# Tuning an antibody Fv against a MazG-like protein

The target is an NTP pyrophosphohydrolase MazG-like domain-containing protein from Bacillales.

Target sequence: MDISSMQKYVKQFSEEKGFHVNTIHTRTLYLVTEVGELAKEILSISFNPTEEKVRLAKENIGLEMYDVLFNVLDLANRLEIELEDASRKKMEMNKDRIWYER

Starting Fv, with heavy chain (HC) and light chain (LC) each numbered sequentially: VH: EVQLQQSGPVLVKPGASVKISCKASGYSLDSAAMHWVRQSNGKSLEWIGRIETIFGFASYKHNFKDKASLTVDKSSSTAYMELHSLTSEDSAVYYCARGLFKYWGQGTTLTVSS VL: QAVVTQESALTTSPGETVTLTCRSSTGAVNFRYFFNWVQEKPDHLFTGLIAGTIHRLPGVPARFSGSLIGDKAALTITGAQTEDEAIYFCALWGFSPDVFGGGTKLTVL

This is the structural model for those sequences.
């Protein structure tokens, strides 16, 4: 399962479910809401959680991570961006980059 | 031109299984999911399920979950529906469809009789 | 489980405007589900007309339009023609289980 195949899957799924009728601005707002849901799940285990609570939350965190990824892939499709190519380019740019903290 | 060509009519006895094919041409199999629908008594349409053609993931209407199995063969551009444990109530015309139901196959008549 | 309801039959004349309606038992229409419209002509000749409630599919004549009127989906044929005599199904689509209505037989006299 590579990024290119995932973009094709998301395109097919979005057309099947009618998401393509939404504006790119509406889809961007959905991405933001999914990031919020992910943050909420992470926050639920940030203050001395039990091991049991962490195990239960990890499954939900994984599902929320996919919802974020789905919306990133959807935006890439709408903008006609090949994310696999963009990723390789960015990884090459970052290869020798020096990260400056304050 | 988009075409969906289905396999021919089938006559079977109760309890049998059958496999119906739907060959796509004129359009990439990867560009749309394949849906399966049946029409009983010439009027009612029932959605059975669909299969996406990138990874082969299928989903089914609840009452068909144990009745139907959907697959795709990308090398032959063909989708398949296998129907299990057939009864006379499964006698119908079965269709494949894609492109948000824009394009339909010609139908496959299934007759289940003793 | 959703039930999709349509008029069983409607009659119109060539050149008239006719509207077919489609209602889901789940009530309110929202961004999570849509209505599709499919035409069945004699000898099981099926073709899709409208997807996403309002979007005419490629190659569908401009006289066909989809809309939302209150809590109902509507298929409007502006200037009906004799070849429009057919059975019209609507289907609930999107995040809900896919459910077809019983179909509306349109007669053009």
């Amino acid at each position: 399962m590579d990024i290119s195949s995932m973009q094709k899957y998301v395109k097919q799924f979005s057309e099947e479910k009618g998401f393509h009728v939404n504006t790119i601005h509406t889809r961007t707002l959905y991405l933001v809401t999914e990031v919020g849901e992910l943050a909420k799940e992470i926050l639920s285990i940030s203050f001395n959680p039990t091991e049991e609570k962490v195990r239960l939350a990890k499954e939900n965190i994984g599902l929320e991570m996919y919802d974020v990824l789905f919306n990133v892939l959807d935006l890439a499709n709408r903008l006609e961006i090949e994310l696999e190519d963009a990723s390789r380019k960015k990884m090459e740019m970052n290869k020798d980059r020096i990260w400056y903290e304050r | 031109e988009v075409q969906l060509q289905q396999s021919g009519p089938v006559l079977v006895k109760p309890g049998a299984s059958v496999k119906i094919s739907c060959k796509a041409s004129g359009y990439s199999l990867d560009s749309a999911a394949m849906h399966w629908v049946r029409q009983s008594n010439g009027k009612s349409l029932e959605w059975i399920g669909r299969i996406e053609t990138i990874f082969g993931f299928a989903s089914y209407k609840h009452n068909f979950k144990d009745k139907a199995s959907l697959t795709v063969d990308k090398s032959s551009s063909t989708a398949y529906m296998e129907l299990h444990s057939l009864t006379s109530e499964d006698s119908a015309v079965y269709y494949c469809a894609r492109g948000l139901f824009k394009y339909w196959g010609q139908g496959t008549t299934l007759t289940v009789s003793s | 489980q959703a039930v999709v309801t349509q008029e069983s039959a409607l009659t119109t004349s060539p050149g008239e405007t006719v509207t077919l309606t489609c209602r889901s038992s789940t009530g309110a229409v929202n961004f999570r589900y849509f209505f599709n419209w499919v035409q069945e002509k004699p000898d099981h000749l099926f073709t899709g007309l409208i997807a996403g409630t309002i979007h005419r599919l490629p190659g569908v004549p401009a006289r066909f339009s989809g809309s939302l009127i209150g809590d109902k989906a509507a298929l409007t044929i502006t200037g009906a023609q004799t070849e429009d005599e057919a059975i019209y199904f609507c289907a609930l689509w999107g995040f809900s289980p896919d459910v077809f209505g019983g179909g509306t037989k349109l007669t053009v006299l």

All structures and binding effects here come from computation rather than measurement.

1. HC H35→R + HC I54→V — predicted call: worse. In the starting design, our first baseline, H35 of CDR-H1 rests against target E16, while I54 of CDR-H2 covers target S5, K8 and Y9. The mutant cannot be placed reliably, so its contacts are unknown. Arginine might suit a glutamate by charge, but it is long, and HC R50 already pairs with E16. With both swaps made together, crowding is only one possible explanation.

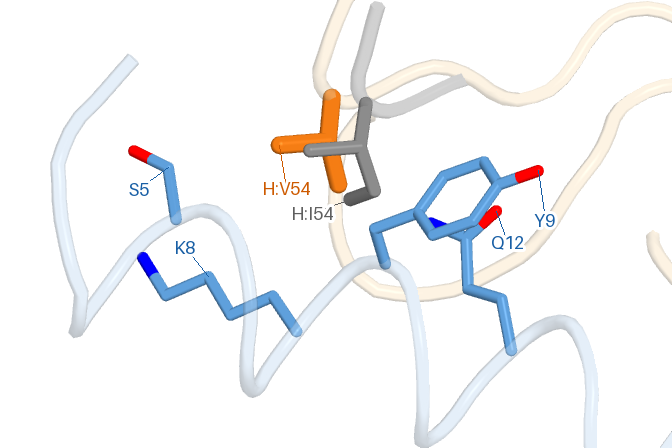
HC I54→V near target S5, K8, Y9 and Q12, with the old side chain gray, the new one orange and target residues blue. The close-ups each come from a single predicted structure, whose polar contacts are dashed; only those that persist from model to model count as bonds in the text.

2. HC F55→N + LC F34→Y, compared with the baseline, produces looser predicted binding. The F55 ring in CDR-H2 spreads over target M1, S5, M6 and Y9, while F34 in CDR-L1 only grazes target K17. No dependable pose emerges for the mutant. A small, polar asparagine is probably a poor cover for methionines and a tyrosine, though the hydroxyl added on the LC could also contribute.

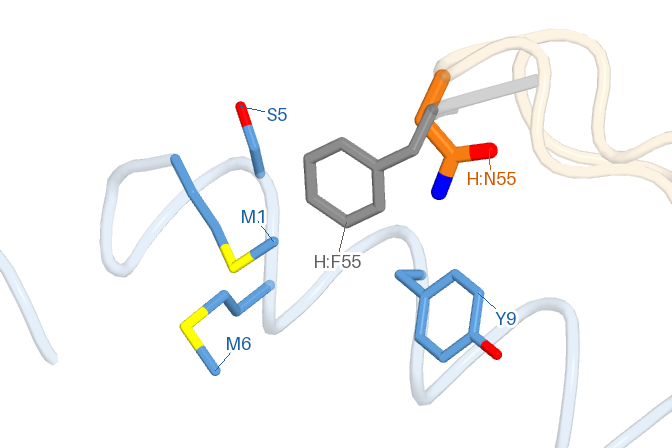
HC F55→N, overlaid on the baseline pose, with target M1, S5, M6 and Y9.

3. Introduce HC L29→I + LC F95→G and what you get is a predicted improvement in binding. Position 29 of CDR-H1 just brushes target Q12 with either side chain. In CDR-L3, glycine gives up the contact that F95 made with target F19. Elsewhere, HC D30 gains a salt bridge to target K8 and HC I54 reaches target Q12, while HC L100 leaves target E16 and LC G94 loses its backbone hydrogen bond to target K17. The Fv may be resettling in favor of its HC contacts, though neither swap can be credited alone. This mutant becomes the baseline.

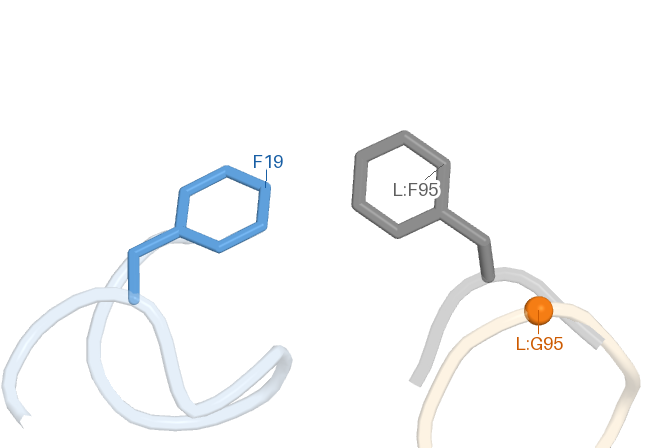
LC F95→G beside target F19.

4. Honestly, the HC D30→S mutant looks like a big step backward in the prediction. D30, in CDR-H1, holds the new salt bridge to target K8 and a backbone hydrogen bond to target Q12. With serine, the binding mode becomes uncertain. Serine keeps the backbone but has no charge to offer the lysine, so this lone swap suggests that the ion pair matters.

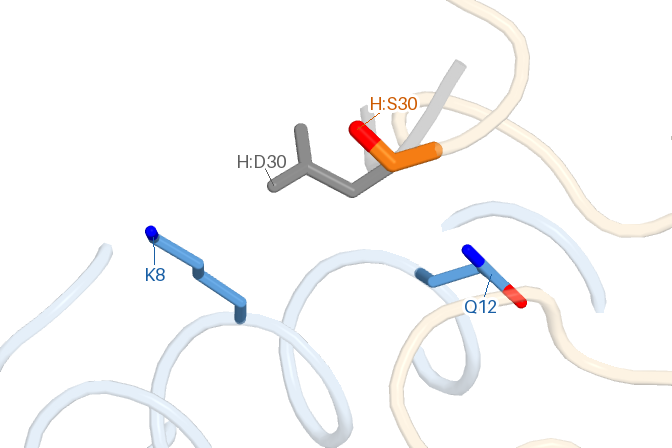
HC D30→S with target K8 and Q12.

5. When HC E52→W + HC F55→L is applied, predicted contact with the target weakens sharply. Both positions lie in CDR-H2, where E52 leans on target Y9 and F55 covers the patch from target M1 to Y9. The mutant has no trustworthy placement. Tryptophan may be too bulky for its slot, leucine may cover less than the flat ring does, or both.

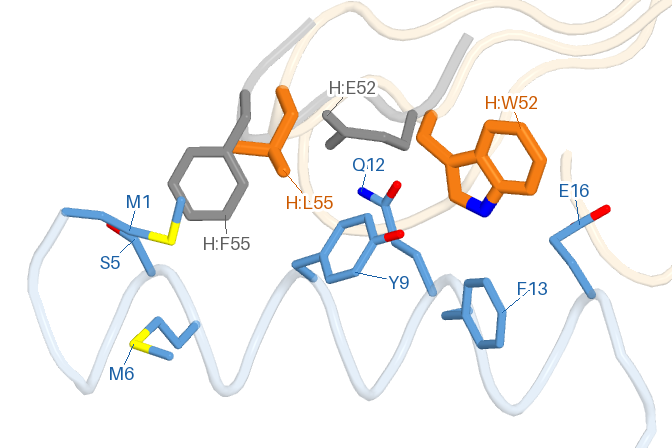
HC E52→W + HC F55→L with target M1, S5, M6, Y9, Q12, F13 and E16.

6. HC D30→N + LC F34→K — predicted call: much worse. In the baseline, D30 pairs with target K8, and LC F34 now lies against target K17 and G18. The mutant's contacts cannot be read with confidence. Asparagine keeps the shape of aspartate without its charge, while the new lysine would bring a positive charge close to K17. Either could plausibly hurt.

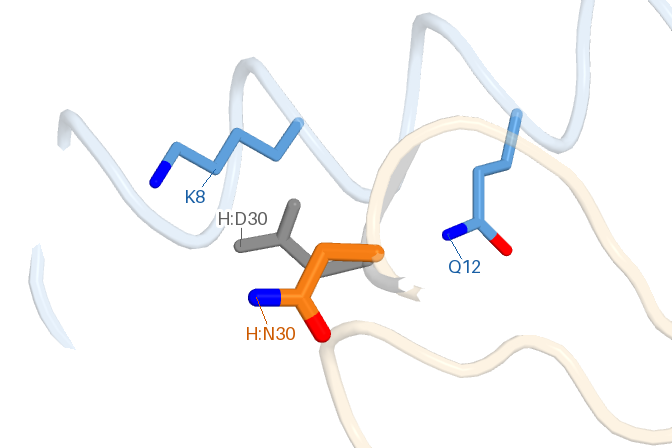
HC D30→N, overlaid on the baseline pose, with target K8 and Q12.

7. HC A33→Y, set against the baseline, produces weaker modelled binding. This CDR-H1 alanine sits close to the target helix, hydrogen bonding through its backbone to target Q12 and touching target E16. The tyrosine version finds no convincing pose. A spot where a methyl group already reaches the target probably has little room for a ring.

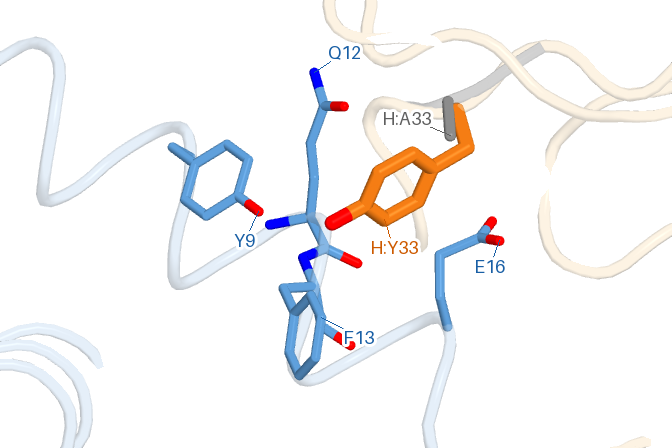
HC A33→Y, overlaid on the baseline pose, with target Y9, Q12, F13 and E16.

8. Introduce HC D30→G + HC F55→L and you get a steep decline in predicted binding. Glycine removes the carboxylate that meets target K8, and leucine replaces the ring over target M1, S5, M6 and Y9. Where the mutant would sit is unclear. The result fits the earlier losses on removing the charge at position 30, so it says little about leucine itself.

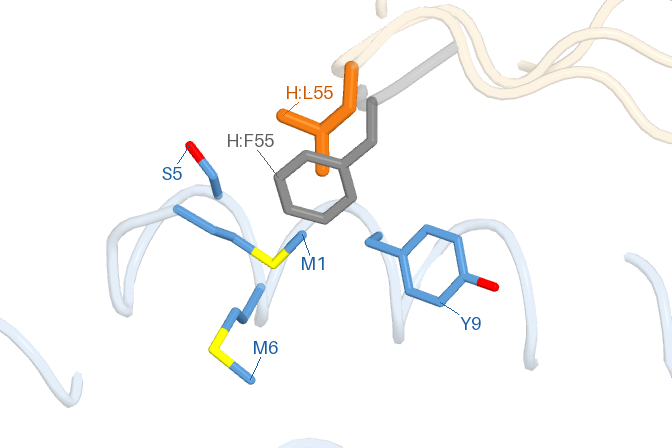
HC F55→L with target M1, S5, M6 and Y9.

9. Honestly, the HC L100→F mutant looks like a major step backward in the model. L100, in the short CDR-H3, rests against target E15 in the baseline, and phenylalanine leaves the complex without a reliable pose. The old contact does not explain so large a loss, though a rigid ring may fit poorly where a branched chain does.

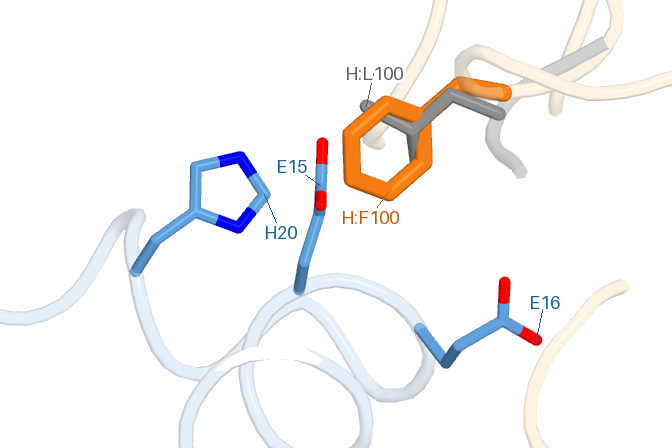
HC L100→F, overlaid on the baseline pose, with target E15, E16 and H20.

10. When HC A32→S + HC E52→Y is applied, contact with the target should strengthen greatly. Position 32 of CDR-H1 skims target Q12 before and after. At position 52, glutamate met only target Y9, whereas tyrosine lies along target Y9, Q12, F13 and E16. HC R50 gains packing against target E16 and HC F57 against target Y9, although HC I54 loses touch with target Q12. Tyrosine seems to fill this helix face well, where tryptophan may have been too large, and it removes a negative charge near E16. The contacts point to it, but the serine's share is not isolated. Both swaps enter the baseline.

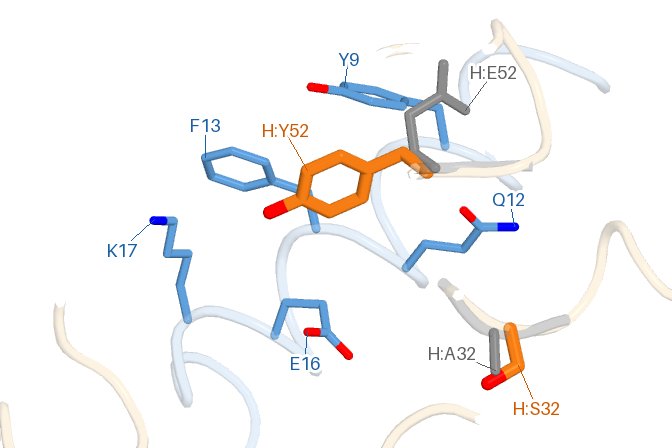
HC A32→S + HC E52→Y with target Y9, Q12, F13, E16 and K17.

11. HC Y52→H + LC F34→L — predicted call: far worse. Histidine keeps target Y9 and Q12 and hydrogen bonds to target E16, but no longer reaches target F13. Leucine only grazes target G18, where F34 lay against both G18 and V21. Target E16 also loses its packing with HC A33 and its hydrogen bond from HC H35. A new hydrogen bond apparently cannot repay the contacts lost as both side chains shrink.

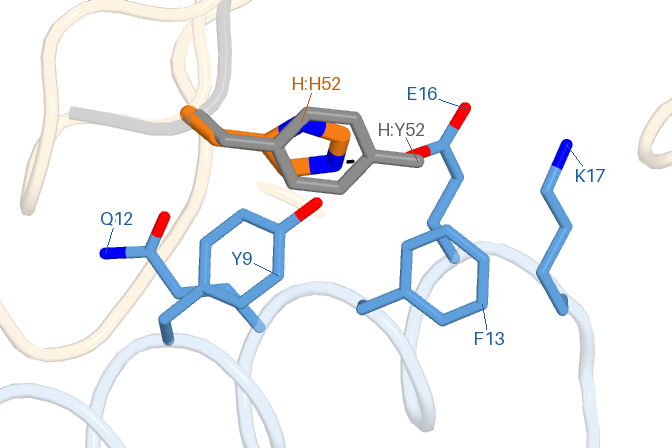
HC Y52→H with target Y9, Q12, F13, E16 and K17.

12. HC S32→G, compared with the baseline, produces much looser predicted binding. The serine makes only glancing contact with target Q12, yet the glycine mutant cannot be positioned with any certainty. Direct contacts do not account for this. Glycine may make CDR-H1 too flexible to present its neighbors, D30 and A33, to the target.

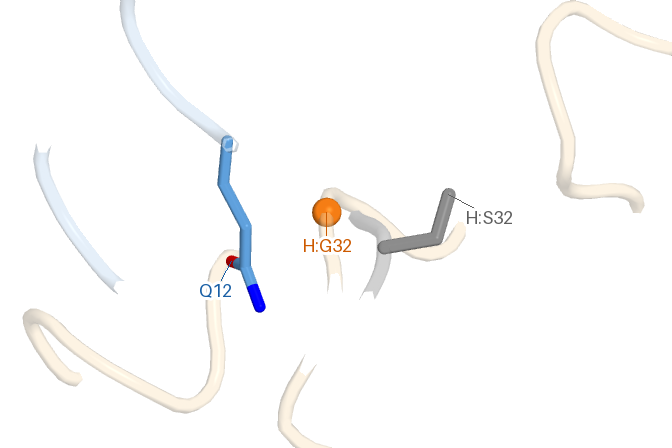
HC S32→G, overlaid on the baseline pose, with target Q12.

13. Introduce HC D30→E + HC F57→I and you get no real shift in predicted binding. Glutamate preserves both the salt bridge to target K8 and the backbone hydrogen bond to target Q12. Isoleucine, in CDR-H2, meets target Y9 as phenylalanine did. Unless the swaps offset each other, position 30 seems to need a negative charge more than an exact length, and position 57 accepts another hydrophobic group. The baseline stays as it is.

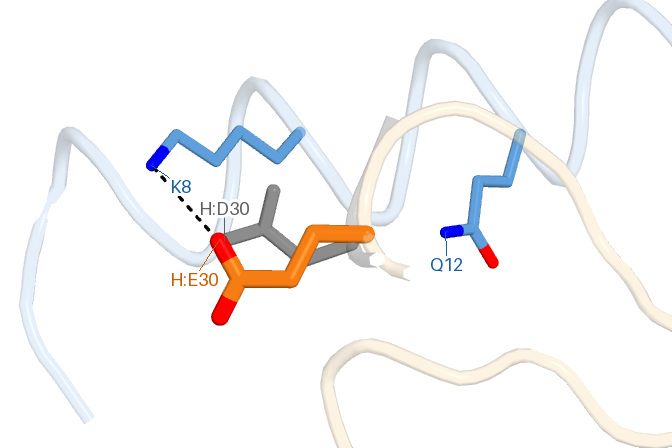
HC D30→E with target K8 and Q12.

14. Honestly, the HC F55→L + HC F57→W mutant looks like a step backward in predicted binding. Leucine keeps target M1 and Y9 but lets go of target S5 and M6, while tryptophan still contacts just Y9. HC I54 also slips from target S5 toward Q12. Thinner coverage at position 55 is the likely cost, although the larger ring at 57 may play a part.

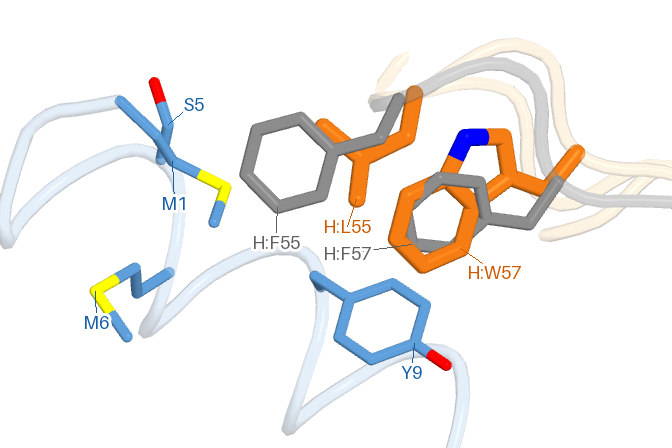
HC F55→L + HC F57→W with target M1, S5, M6 and Y9.

15. When HC S31→P + HC F57→Y is applied, contact with the target should weaken considerably. S31 of CDR-H1 lightly brushes target Q12, and F57 rests on target Y9. No credible pose is found for the mutant. Proline restricts the backbone and could distort the loop right beside D30, but the added hydroxyl at 57 cannot be ruled out.

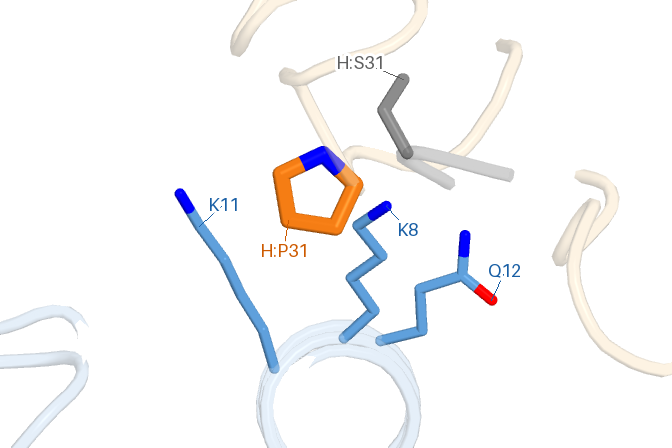
HC S31→P with target K8, K11 and Q12.

16. HC I54→V — predicted call: better. Valine keeps the isoleucine's contacts with target S5, K8 and Y9 and adds target Q12. Being one carbon smaller, it may let CDR-H2 nestle closer to the helix. The same swap was part of the unfavorable first mutant, which casts suspicion on HC H35→R there, although the background has since changed. Valine joins the baseline.

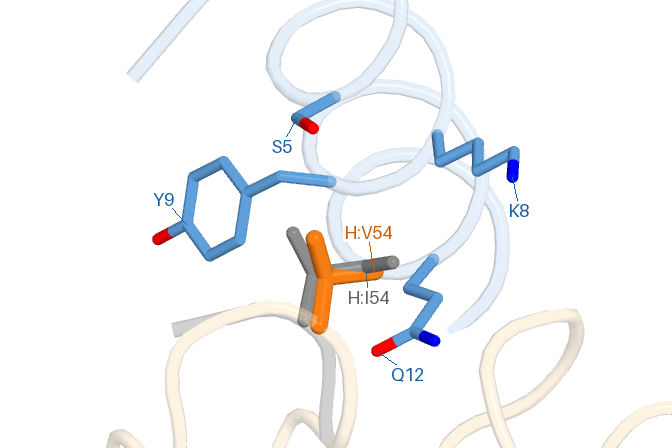
HC I54→V with target S5, K8, Y9 and Q12.

17. HC D30→R + HC Y52→R, relative to the baseline, produces far looser predicted binding. D30 pairs with target K8, and Y52 spans target Y9, Q12, F13 and E16. The double mutant has no well-defined pose. Arginine at 30 would turn attraction to K8 into repulsion, and arginine at 52 gives up the aromatic ring, so both are plausible causes.

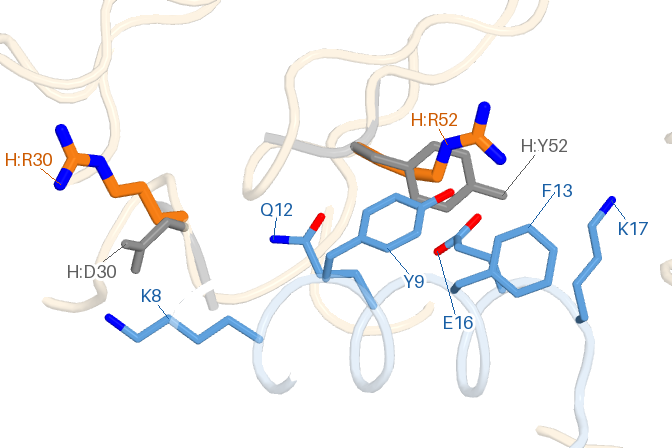
HC D30→R + HC Y52→R, overlaid on the baseline pose, with target K8, Y9, Q12, F13, E16 and K17.

18. Introduce HC Y52→R alone and you get a large decline in predicted binding. Again the mutant cannot be seated reliably, so this swap is enough to do the damage. Target E16 might seem to invite a positive charge, but HC R50 already supplies one. A flexible, charged chain probably cannot replace the tyrosine ring against target Y9 and F13.

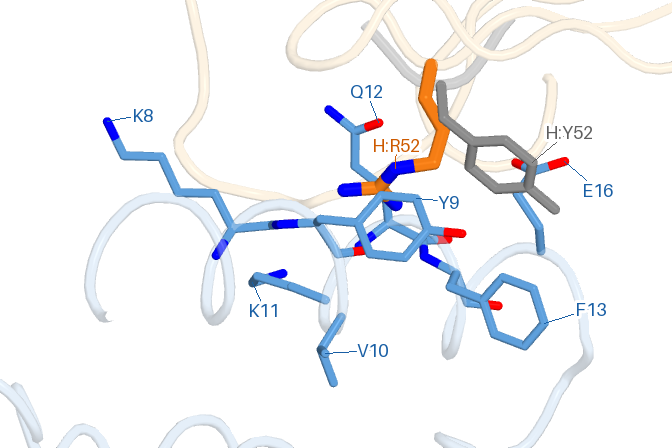
HC Y52→R, overlaid on the baseline pose, with target K8, Y9, Q12, F13 and E16 among the residues drawn.

The best design overall is mutant 16, which carries HC L29→I + HC A32→S + HC E52→Y + HC I54→V + LC F95→G. Its predicted binding is far better than that of the starting Fv, though the modelled interface is only moderately certain.

Final sequence: VH: EVQLQQSGPVLVKPGASVKISCKASGYSIDSSAMHWVRQSNGKSLEWIGRIYTVFGFASYKHNFKDKASLTVDKSSSTAYMELHSLTSEDSAVYYCARGLFKYWGQGTTLTVSS VL: QAVVTQESALTTSPGETVTLTCRSSTGAVNFRYFFNWVQEKPDHLFTGLIAGTIHRLPGVPARFSGSLIGDKAALTITGAQTEDEAIYFCALWGGSPDVFGGGTKLTVL

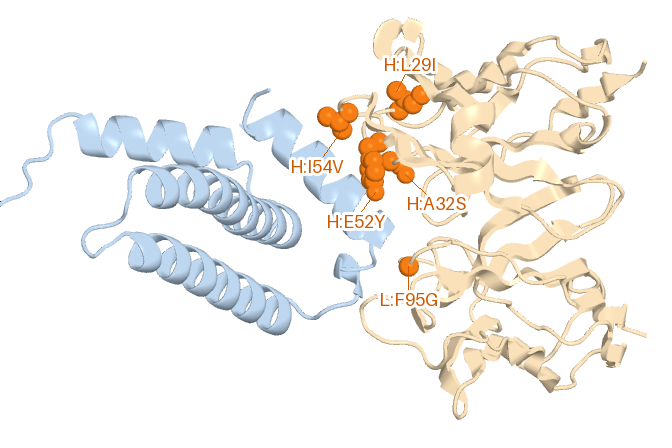
The whole final complex, with the target pale blue, the binder pale orange and the side chains that differ from the start as orange spheres.

For this target, the predictions favor a binder that grips the helix face from S5 to E16, mainly through CDR-H1 and CDR-H2. They favor an acidic residue at HC 30 for target K8, tyrosine at HC 52 across target Y9 and F13, and a compact valine at HC 54. Phenylalanine at HC 55 covers the patch around target M1 and M6, with a hydrophobic neighbor at HC 57 against Y9.

The best model also keeps hydrogen bonds from HC T53 to target Q12, and surrounds target E16 with HC A33, H35 and R50, while LC W93 hydrogen bonds to its backbone. LC F34 covers target G18 and V21. Of these, T53, R50 and W93 are never varied, so their importance is inferred from contacts alone.

The predictions disfavor a neutral or positive residue at HC 30, arginine at HC 52, glycine at HC 32, and aromatic bulk at HC 33 or HC 100. With less certainty, because these swaps come only in pairs, they also argue against shrinking HC 52, HC 55 or LC 34, and against tryptophan at HC 52, proline at HC 31 and arginine at HC 35.